Designing a small binder for sorbitol dehydrogenase

The target here is a sorbitol dehydrogenase from Chloroflexota, and the chain used may be only one domain of the protein. The binder is a minibinder of 63 residues, small enough that a handful of side chains does most of the work. Nothing in this account has been tested at the bench: the structures and the effects of the edits alike are computed by a structure prediction model.

The target sequence: MDILVNNAGVIVVSPIEDVTPEDWDLIFDVNAKGLFFLSQIACVPMRKQSSGKIINMASGAGRTGDAYAAAYSASKATVMSITRCFAMAMGAYNVNVNGIAPGIVRTPFWDKLDDEFAQIFGNDPGDRWNEIAENVVLGRPGVAEDVVPMAIFLAGSGSDYITGQTYNVEGGIVMS

The starting design: MTLEEIEEYMDGLAEVTEEDKEEAREELEEIHEEYDSPYLEIETAAVRDEDGDYQIILYVSAK

In its modelled pose, the starting design meets the target in three places. Its second strand, from Gln55 to Val60, runs beside the target strand that holds Ile3, Leu4, Val5 and Asn6, and the two are joined by hydrogen bonds between their backbones. Its first helix sets Ile6, Tyr9 and Met10 against a target helix near Val148, Pro149 and Ile152. The end of its second helix and the loop that follows bring Glu34, Tyr35 and Tyr39 to another target helix, around Leu26, Val30, Phe37, Leu38 and Ile41. Most of this surface is greasy, with a few charged residues such as the target's Asp2 and Glu145 among the rest. Each variant below edits the best design so far, and an edit is carried forward only if the variant takes that place.

What happens when two polar groups are removed at once, with E34L at the end of helix 2 and Y59F on strand 2? Predicted affinity is higher, and both edits are kept. Glu34 lies against the target's Ile41, and Leu34 lies there too, now as a greasy side chain beside a greasy one. Tyr59 touches the target's Val5 and Asn7 and also hydrogen-bonds to Asn7; Phe59 keeps the touch and gives up the bond. A better match of greasy surfaces may explain the gain, but the edits come together, so neither can be given the credit.

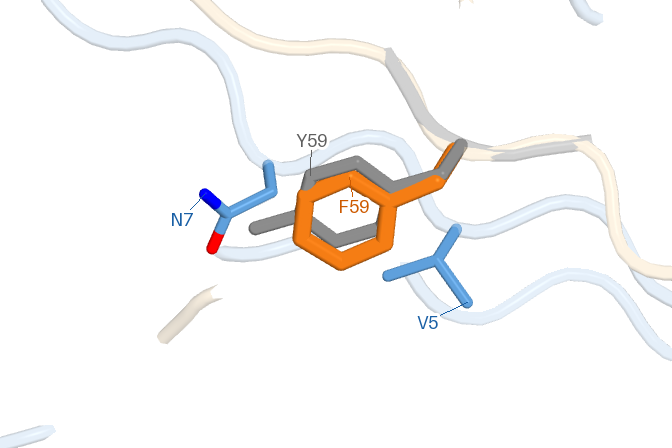
Y59F beside the target's Val5 and Asn7, with the old side chain in gray, the new one in orange and the target's residues in blue. Here and below, any dashes link polar atoms that lie close in one sampled model; some don't hold up in repeat predictions, and the text doesn't count them.

Suppose the same strand is edited again, with F59N and, two residues on, S61L. How does the pair fare? Predicted affinity is lower, so Phe59 and Ser61 stay. Asn59 makes a hydrogen bond to the target's Asn7 but no longer rests on Val5. Leu61 gains a contact with Asn7, where Ser61 had only been near it. Further off, the binder's Ile6 loses its contact with the target's Ile152, and Leu58 loses Leu4. Swapping a broad aromatic ring for a small polar group probably costs greasy contact, though the two edits cannot be separated.

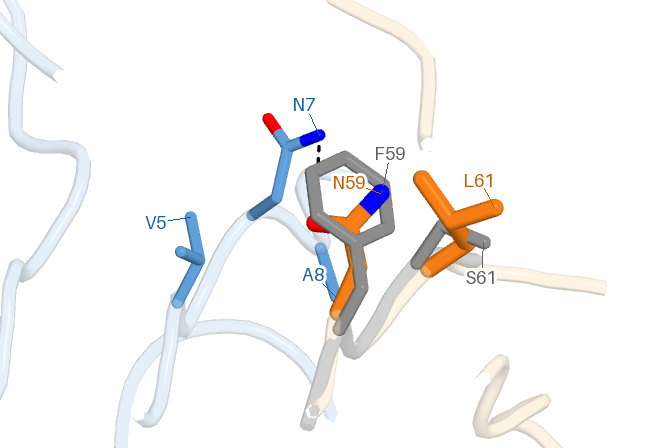
F59N and S61L near the target's Val5, Asn7 and Ala8.

Residue 56 sits in the middle of strand 2, where its backbone pairs with the target's Asp2 and Ile3. What does a long, positively charged side chain do there, in I56R? It brings a predicted gain, and Arg56 joins the best design so far. The listed contacts are the same before and after: the backbone hydrogen bonds to Asp2 and Ile3 remain, and no new side-chain contact appears. The likeliest reason is charge, since arginine is positive and the neighbouring Asp2 is negative.

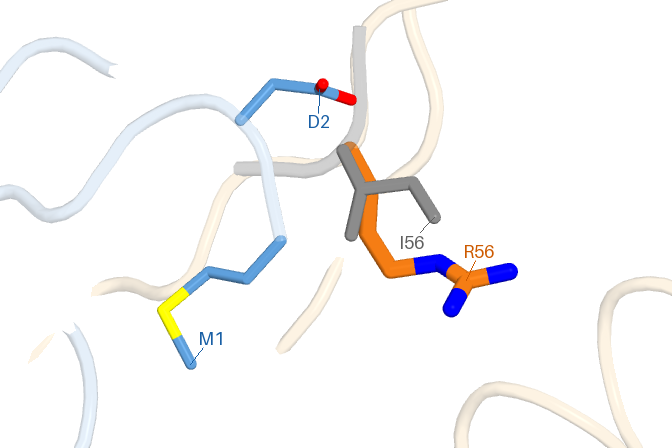
I56R beside the target's Met1 and Asp2.

Tyr35 is in the loop just after helix 2. What if its ring gives way to a negative charge, in Y35E? Predicted affinity is much lower, and Tyr35 stays. The tyrosine rests on the target's Gly34, Phe37 and Leu38, whereas Glu35 holds no steady contact with the target at all. Some contacts do appear elsewhere, including one from the binder's Leu28 to Met1 and a hydrogen bond from Asp51 to Ser157, while Glu27 loses Met1 and Ile42 loses Leu38. A charged side chain is probably a poor substitute for an aromatic ring against such a greasy patch.

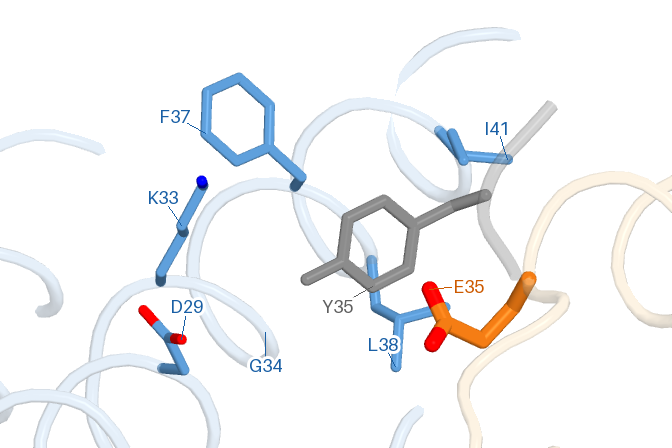
Y35E among the target's Asp29, Lys33, Gly34, Phe37, Leu38 and Ile41.

Ile42 is on strand 1 of the binder. Does the shape of a greasy side chain matter there, if I42L swaps one branched form for another? Hardly: predicted affinity is about the same, and the best design so far keeps Ile42. Isoleucine and leucine both rest on the target's Leu38. They are equally greasy and equal in size, which probably makes them interchangeable here.

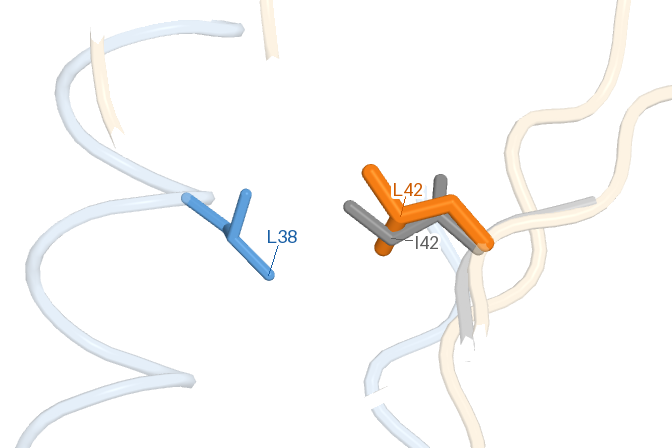
I42L against the target's Leu38.

Next come a small trim on helix 2, I31V, and a polar side chain on strand 2, F59Q. Where does this pair lead? To a predicted loss, so neither edit is adopted. Val31 stays loosely near the target's Met1, Leu38 and Ile41, just as Ile31 did, and Gln59 still touches Val5 and Asn7, as Phe59 did. The contacts therefore do not show where the loss comes from. One plausible reason is that both edits take away greasy surface, but the variant does not say which of them matters.

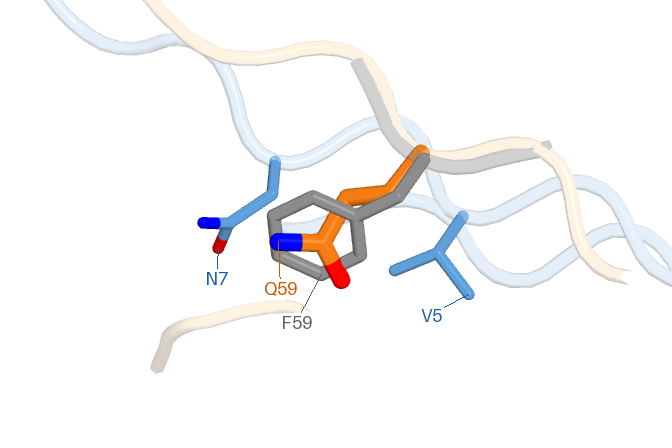
F59Q beside the target's Val5 and Asn7.

Position 31 can also be edited alone. What if its isoleucine becomes a histidine, in I31H? Predicted affinity is much lower, and Ile31 remains. Oddly, the new side chain touches more than the old one: His31 reaches the target's Ile41 and Val44, where Ile31 only hovers near Met1, Leu38 and Ile41. Elsewhere the binder's Leu40 gains Gly34, and Arg56 forms a salt bridge with Asp2. These added contacts do not explain the drop. A polar ring may simply sit badly in a spot that suits a compact, greasy side chain.

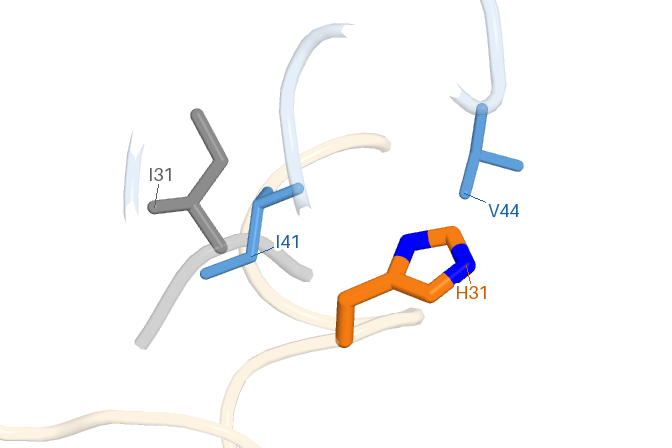
I31H near the target's Ile41 and Val44, with the old binder laid onto the new pose.

Two tyrosines at separate places are edited together: Y9M on helix 1 and Y39N in the loop before strand 1. What does the model make of it? Very little, as predicted affinity barely moves and both tyrosines stay. Met9 rests on the target's Val148, Pro149 and Ile152, exactly as Tyr9 does. Asn39 keeps Val30 but lets go of Leu26. Methionine is also large and greasy, which may be why it can stand in at position 9, although a pair could in principle hide two opposite effects.

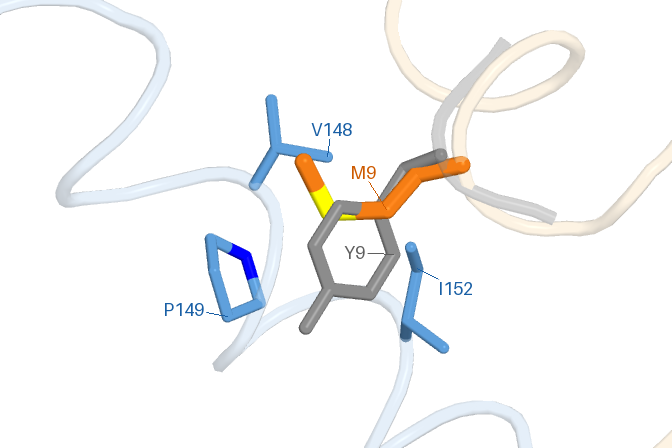
Y9M against the target's Val148, Pro149 and Ile152.

What if helix 1 trades a negative charge for a greasy side chain, E5L, while strand 2 trades a greasy side chain for an aromatic one, L58Y? Predicted affinity is higher, and both edits enter the best design so far. Glu5 had been close to the target's Glu145, two like charges side by side; Leu5 instead rests on Glu145 and Val148. Tyr58 keeps its contact with Met1 and its backbone bonds to Ile3 and Val5, but loses the touch on Leu4 that Leu58 had. Relief of the charge clash could contribute, yet this variant alone cannot say which edit brings the gain.

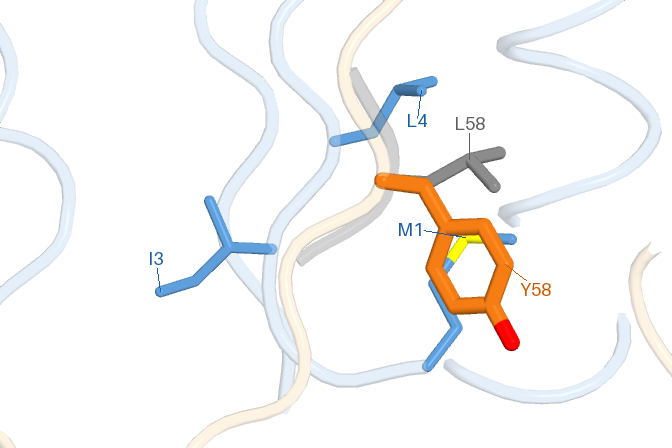
L58Y beside the target's Met1, Ile3 and Leu4.

Gln55 is next door to Arg56 and also lies near the target's Asp2. Does a second positive charge change anything, in Q55K? Predicted affinity is about the same, and Gln55 stays. Both the glutamine and the lysine rest on the target's Asp2 and Ile3. With Arg56 already close to Asp2, another positive charge perhaps has little left to add.

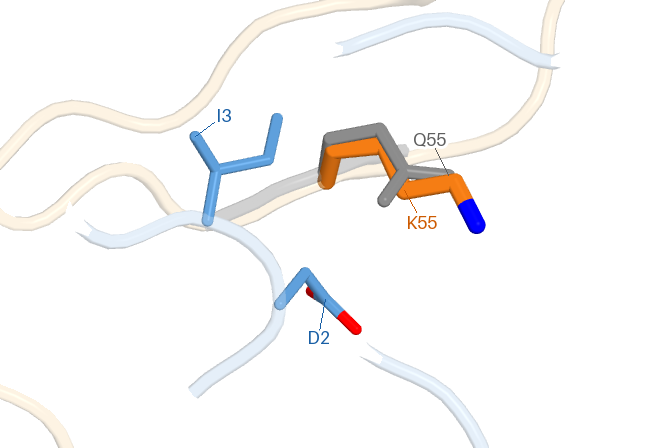
Q55K beside the target's Asp2 and Ile3.

How does the design take a proline within helix 2, E27P, together with a glycine near the end of strand 2, A62G? Badly: predicted affinity is much lower, and neither edit is kept. Glu27 touches the target's Met1, and Pro27 holds nothing steadily. Gly62 remains near Ala8 but is no longer close to Gly9, Val10 and Val30. Two further contacts vanish, from the binder's Tyr39 to Asp29 and from Glu50 to Ser157. Proline tends to disturb a helix, which may be the larger problem, but the two edits are not tested apart.

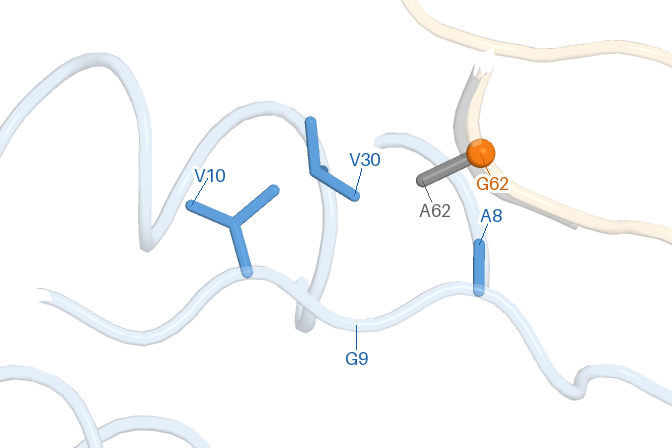
A62G near the target's Ala8, Gly9, Val10 and Val30.

Tyr58 arrived along with Leu5. What if it alone returns to leucine, in Y58L? Predicted affinity is lower, so Tyr58 stays, and the earlier gain now seems to rest at least partly on it. The contacts point the other way: Leu58 touches both Met1 and Leu4 of the target, where Tyr58 touches only Met1, the backbone bonds to Ile3 and Val5 are unchanged, and the binder's Glu27 even gains a hydrogen bond to Met1's backbone. The listed contacts do not explain the preference, though the tyrosine's larger aromatic side chain may play a part.

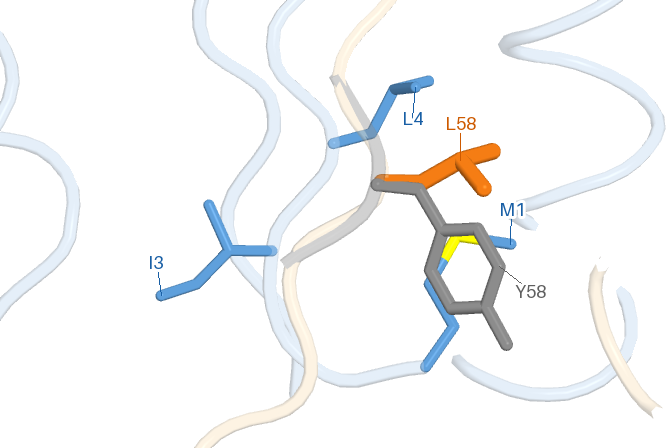
Y58L beside the target's Met1, Ile3 and Leu4.

Does the same leucine fare differently when Tyr54, at the start of strand 2, becomes proline, in Y54P with Y58L? No, there is again a predicted loss, and both tyrosines remain. Residue 54 is only loosely near the target's Asp2 in either form. Leu58 picks up Leu4 as before, and the binder's Ile6, Glu27 and Tyr35 gain contacts with Ile152, Met1 and Ile41. Against that, Glu50 loses its hydrogen bond to Ser157 and Gln55 loses Ile3. Since Y58L is unfavorable by itself, the result says little about what the proline does.

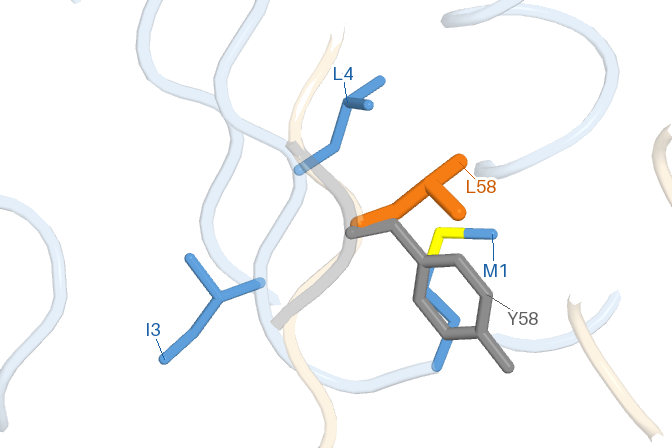
Y58L, here made alongside Y54P, with the target's Met1, Ile3 and Leu4.

What if Arg56 goes back to the original isoleucine, in R56I? Predicted affinity is much lower, and Arg56 stays. The backbone bonds to the target's Asp2 and Ile3 survive untouched, and the binder even gains contacts from Leu5 to Ala144 and from Leu40 to Gly34. What disappears is the positive charge near Asp2. That fits the inference drawn when arginine came in, and this edit too is made alone.

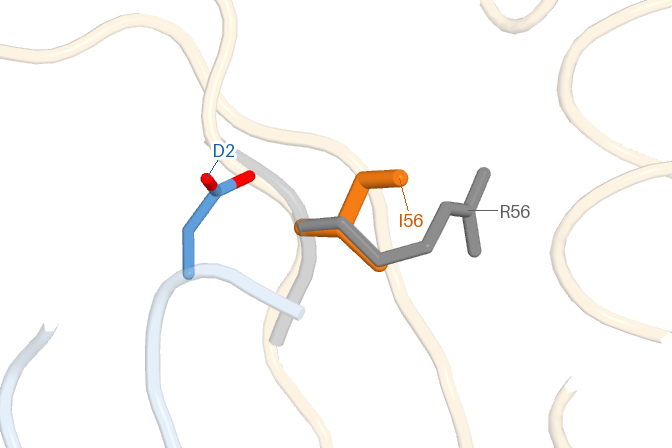
R56I beside the target's Asp2.

Leu5 and Glu27 now change together, L5N on helix 1 and Q in place of E at E27Q on helix 2. What is the effect? Next to none: predicted affinity is level with the best design so far, which keeps both of its residues. Asn5 lies only loosely near the target's Ala144 and Val148, without the contacts Leu5 makes to Glu145 and Val148. Gln27 still touches Met1, as Glu27 does. Neither the greasy side chain at 5 nor the charge at 27 looks essential, perhaps because asparagine also avoids a negative charge near Glu145.

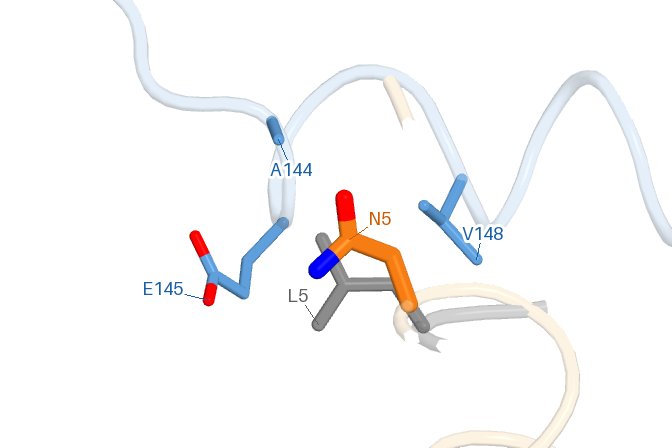
L5N near the target's Ala144, Glu145 and Val148.

Tyr39 has been edited before, in company. What happens when it is edited alone, to a negative charge, in Y39E? Predicted affinity holds steady, and Tyr39 stays. The tyrosine touches the target's Leu26, Asp29 and Val30; Glu39 keeps Leu26 and Val30, and the binder's Leu5 gains Ala144. The contacts that remain may be enough, as the model shows no need for an aromatic ring here.

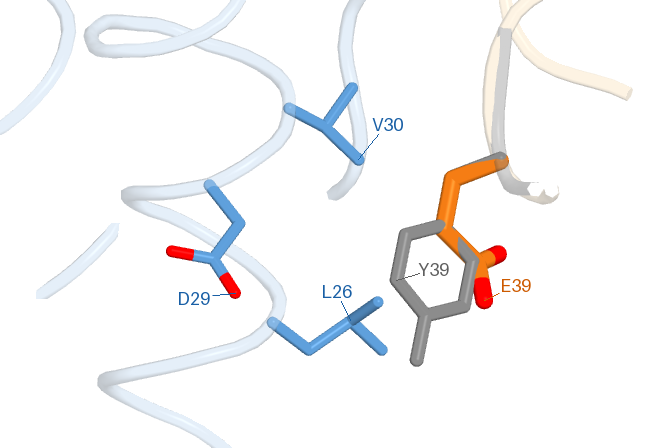
Y39E beside the target's Leu26, Asp29 and Val30.

Glu50, in a loop, hydrogen-bonds to both the side chain and the backbone of the target's Ser157. What if that side chain is removed altogether, in E50G? Predicted affinity is practically unchanged, and Glu50 stays. Gly50 makes no steady contact, so both bonds are gone without a visible penalty. A polar side chain can also bond to water, so these bonds may bring little net benefit.

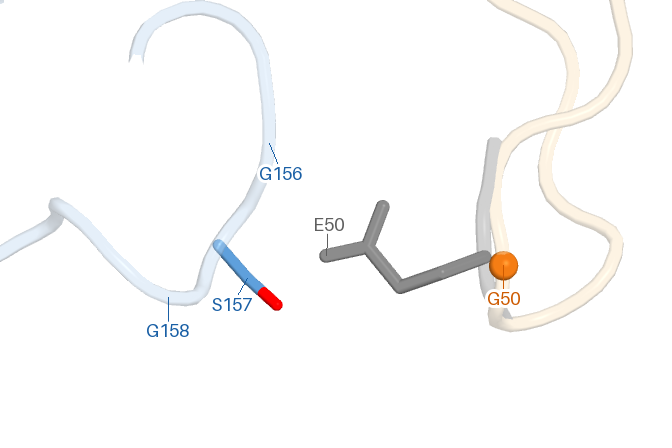
E50G near the target's Gly156, Ser157 and Gly158.

Position 31 again: what does a large aromatic side chain do there, in I31Y? Predicted affinity is much lower, and Ile31 holds its place. As with histidine, contacts increase. Tyr31 rests on the target's Met1 and Ile41, which Ile31 merely approaches, and the binder's Leu40 gains Gly34. The extra contacts do not account for the drop, but tyrosine is much bulkier than isoleucine and may not fit without strain.

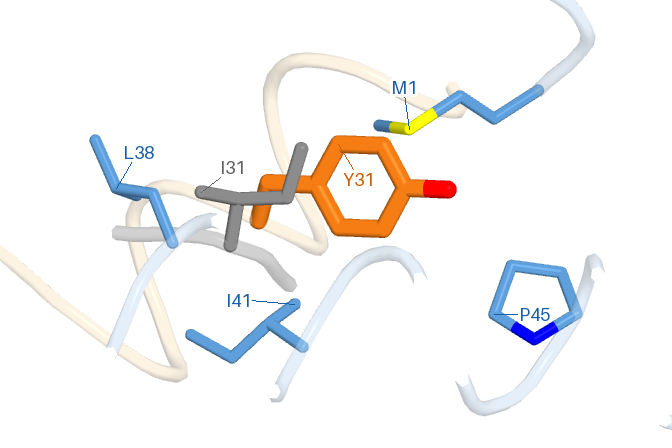
I31Y among the target's Met1, Leu38, Ile41 and Pro45.

Val60 is near the end of strand 2, paired through its backbone with the target's Val5, Asn7 and Ala8. What if its small side chain becomes a tyrosine, in V60Y? Predicted affinity is much lower, and Val60 stays. Tyr60 keeps the backbone bonds and touches Asn6, Ala8, Gly34, Leu35 and Leu38, adding a hydrogen bond to the backbone of Val30, where Val60 touches only Leu38. Meanwhile the binder's Tyr35 loses Leu38, although Ile31 gains Leu38 and Ile41. The likely trouble is size, with the big ring crowding its neighbours.

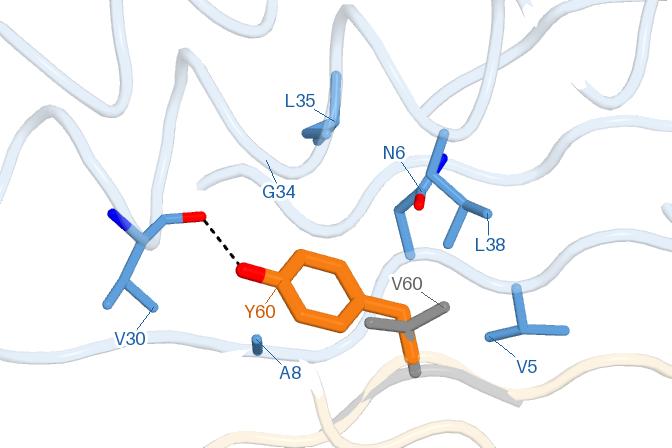
V60Y among the target's Val5, Asn6, Ala8, Val30, Gly34, Leu35 and Leu38.

The overall best is therefore the design carrying E5L, E34L, I56R, L58Y and Y59F, and its predicted affinity is far higher than that of the starting design. The model is confident in its interface.

The final design: MTLELIEEYMDGLAEVTEEDKEEAREELEEIHELYDSPYLEIETAAVRDEDGDYQRIYFVSAK

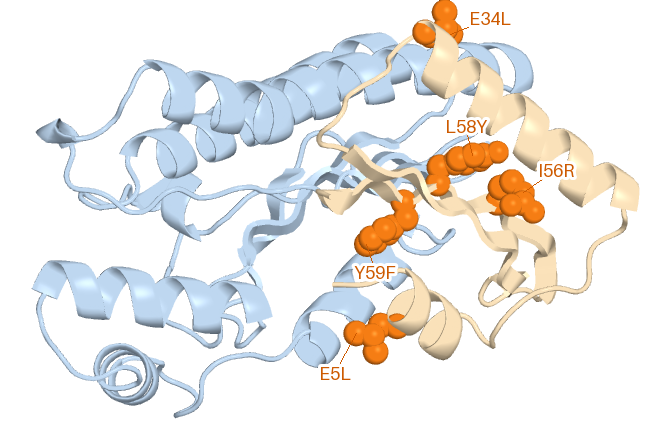
The whole final complex, with the target in pale blue, the binder in pale orange and the side chains that differ from the start shown as orange spheres.

What does this target want from a binder? The predictions favor a second strand that pairs with the target's Ile3 to Ala8, with well-chosen side chains along it. Position 56 wants a positive charge near Asp2: arginine helps when it arrives and costs a great deal when it leaves. Position 58 favors tyrosine over leucine, for reasons the contacts leave open. Position 59 seems to want an aromatic ring, as both polar replacements accompany a loss, though always with a second edit. Position 60 wants to stay small, as valine.

Facing the target's helix around Phe37, Leu38 and Ile41, the predictions favor an aromatic ring at 35 rather than a negative charge, and isoleucine at 31 rather than histidine or tyrosine. Either isoleucine or leucine serves at 42. Leucine at 34 looks suitable beside Ile41, but it has been tried only together with Y59F.

Other positions are more forgiving. Residue 39 tolerates glutamate, residue 50 tolerates glycine and residue 55 tolerates lysine, while methionine at 9 and asparagine at 5 pass without harm in paired edits. A proline at 27 is best avoided, with the caution that it was tried only alongside A62G. The broader lesson is to avoid judging an edit by its number of contacts: at 31, 58 and 60, side chains that touch more of the target are predicted to bind less well. Fit and charge appear to count for more.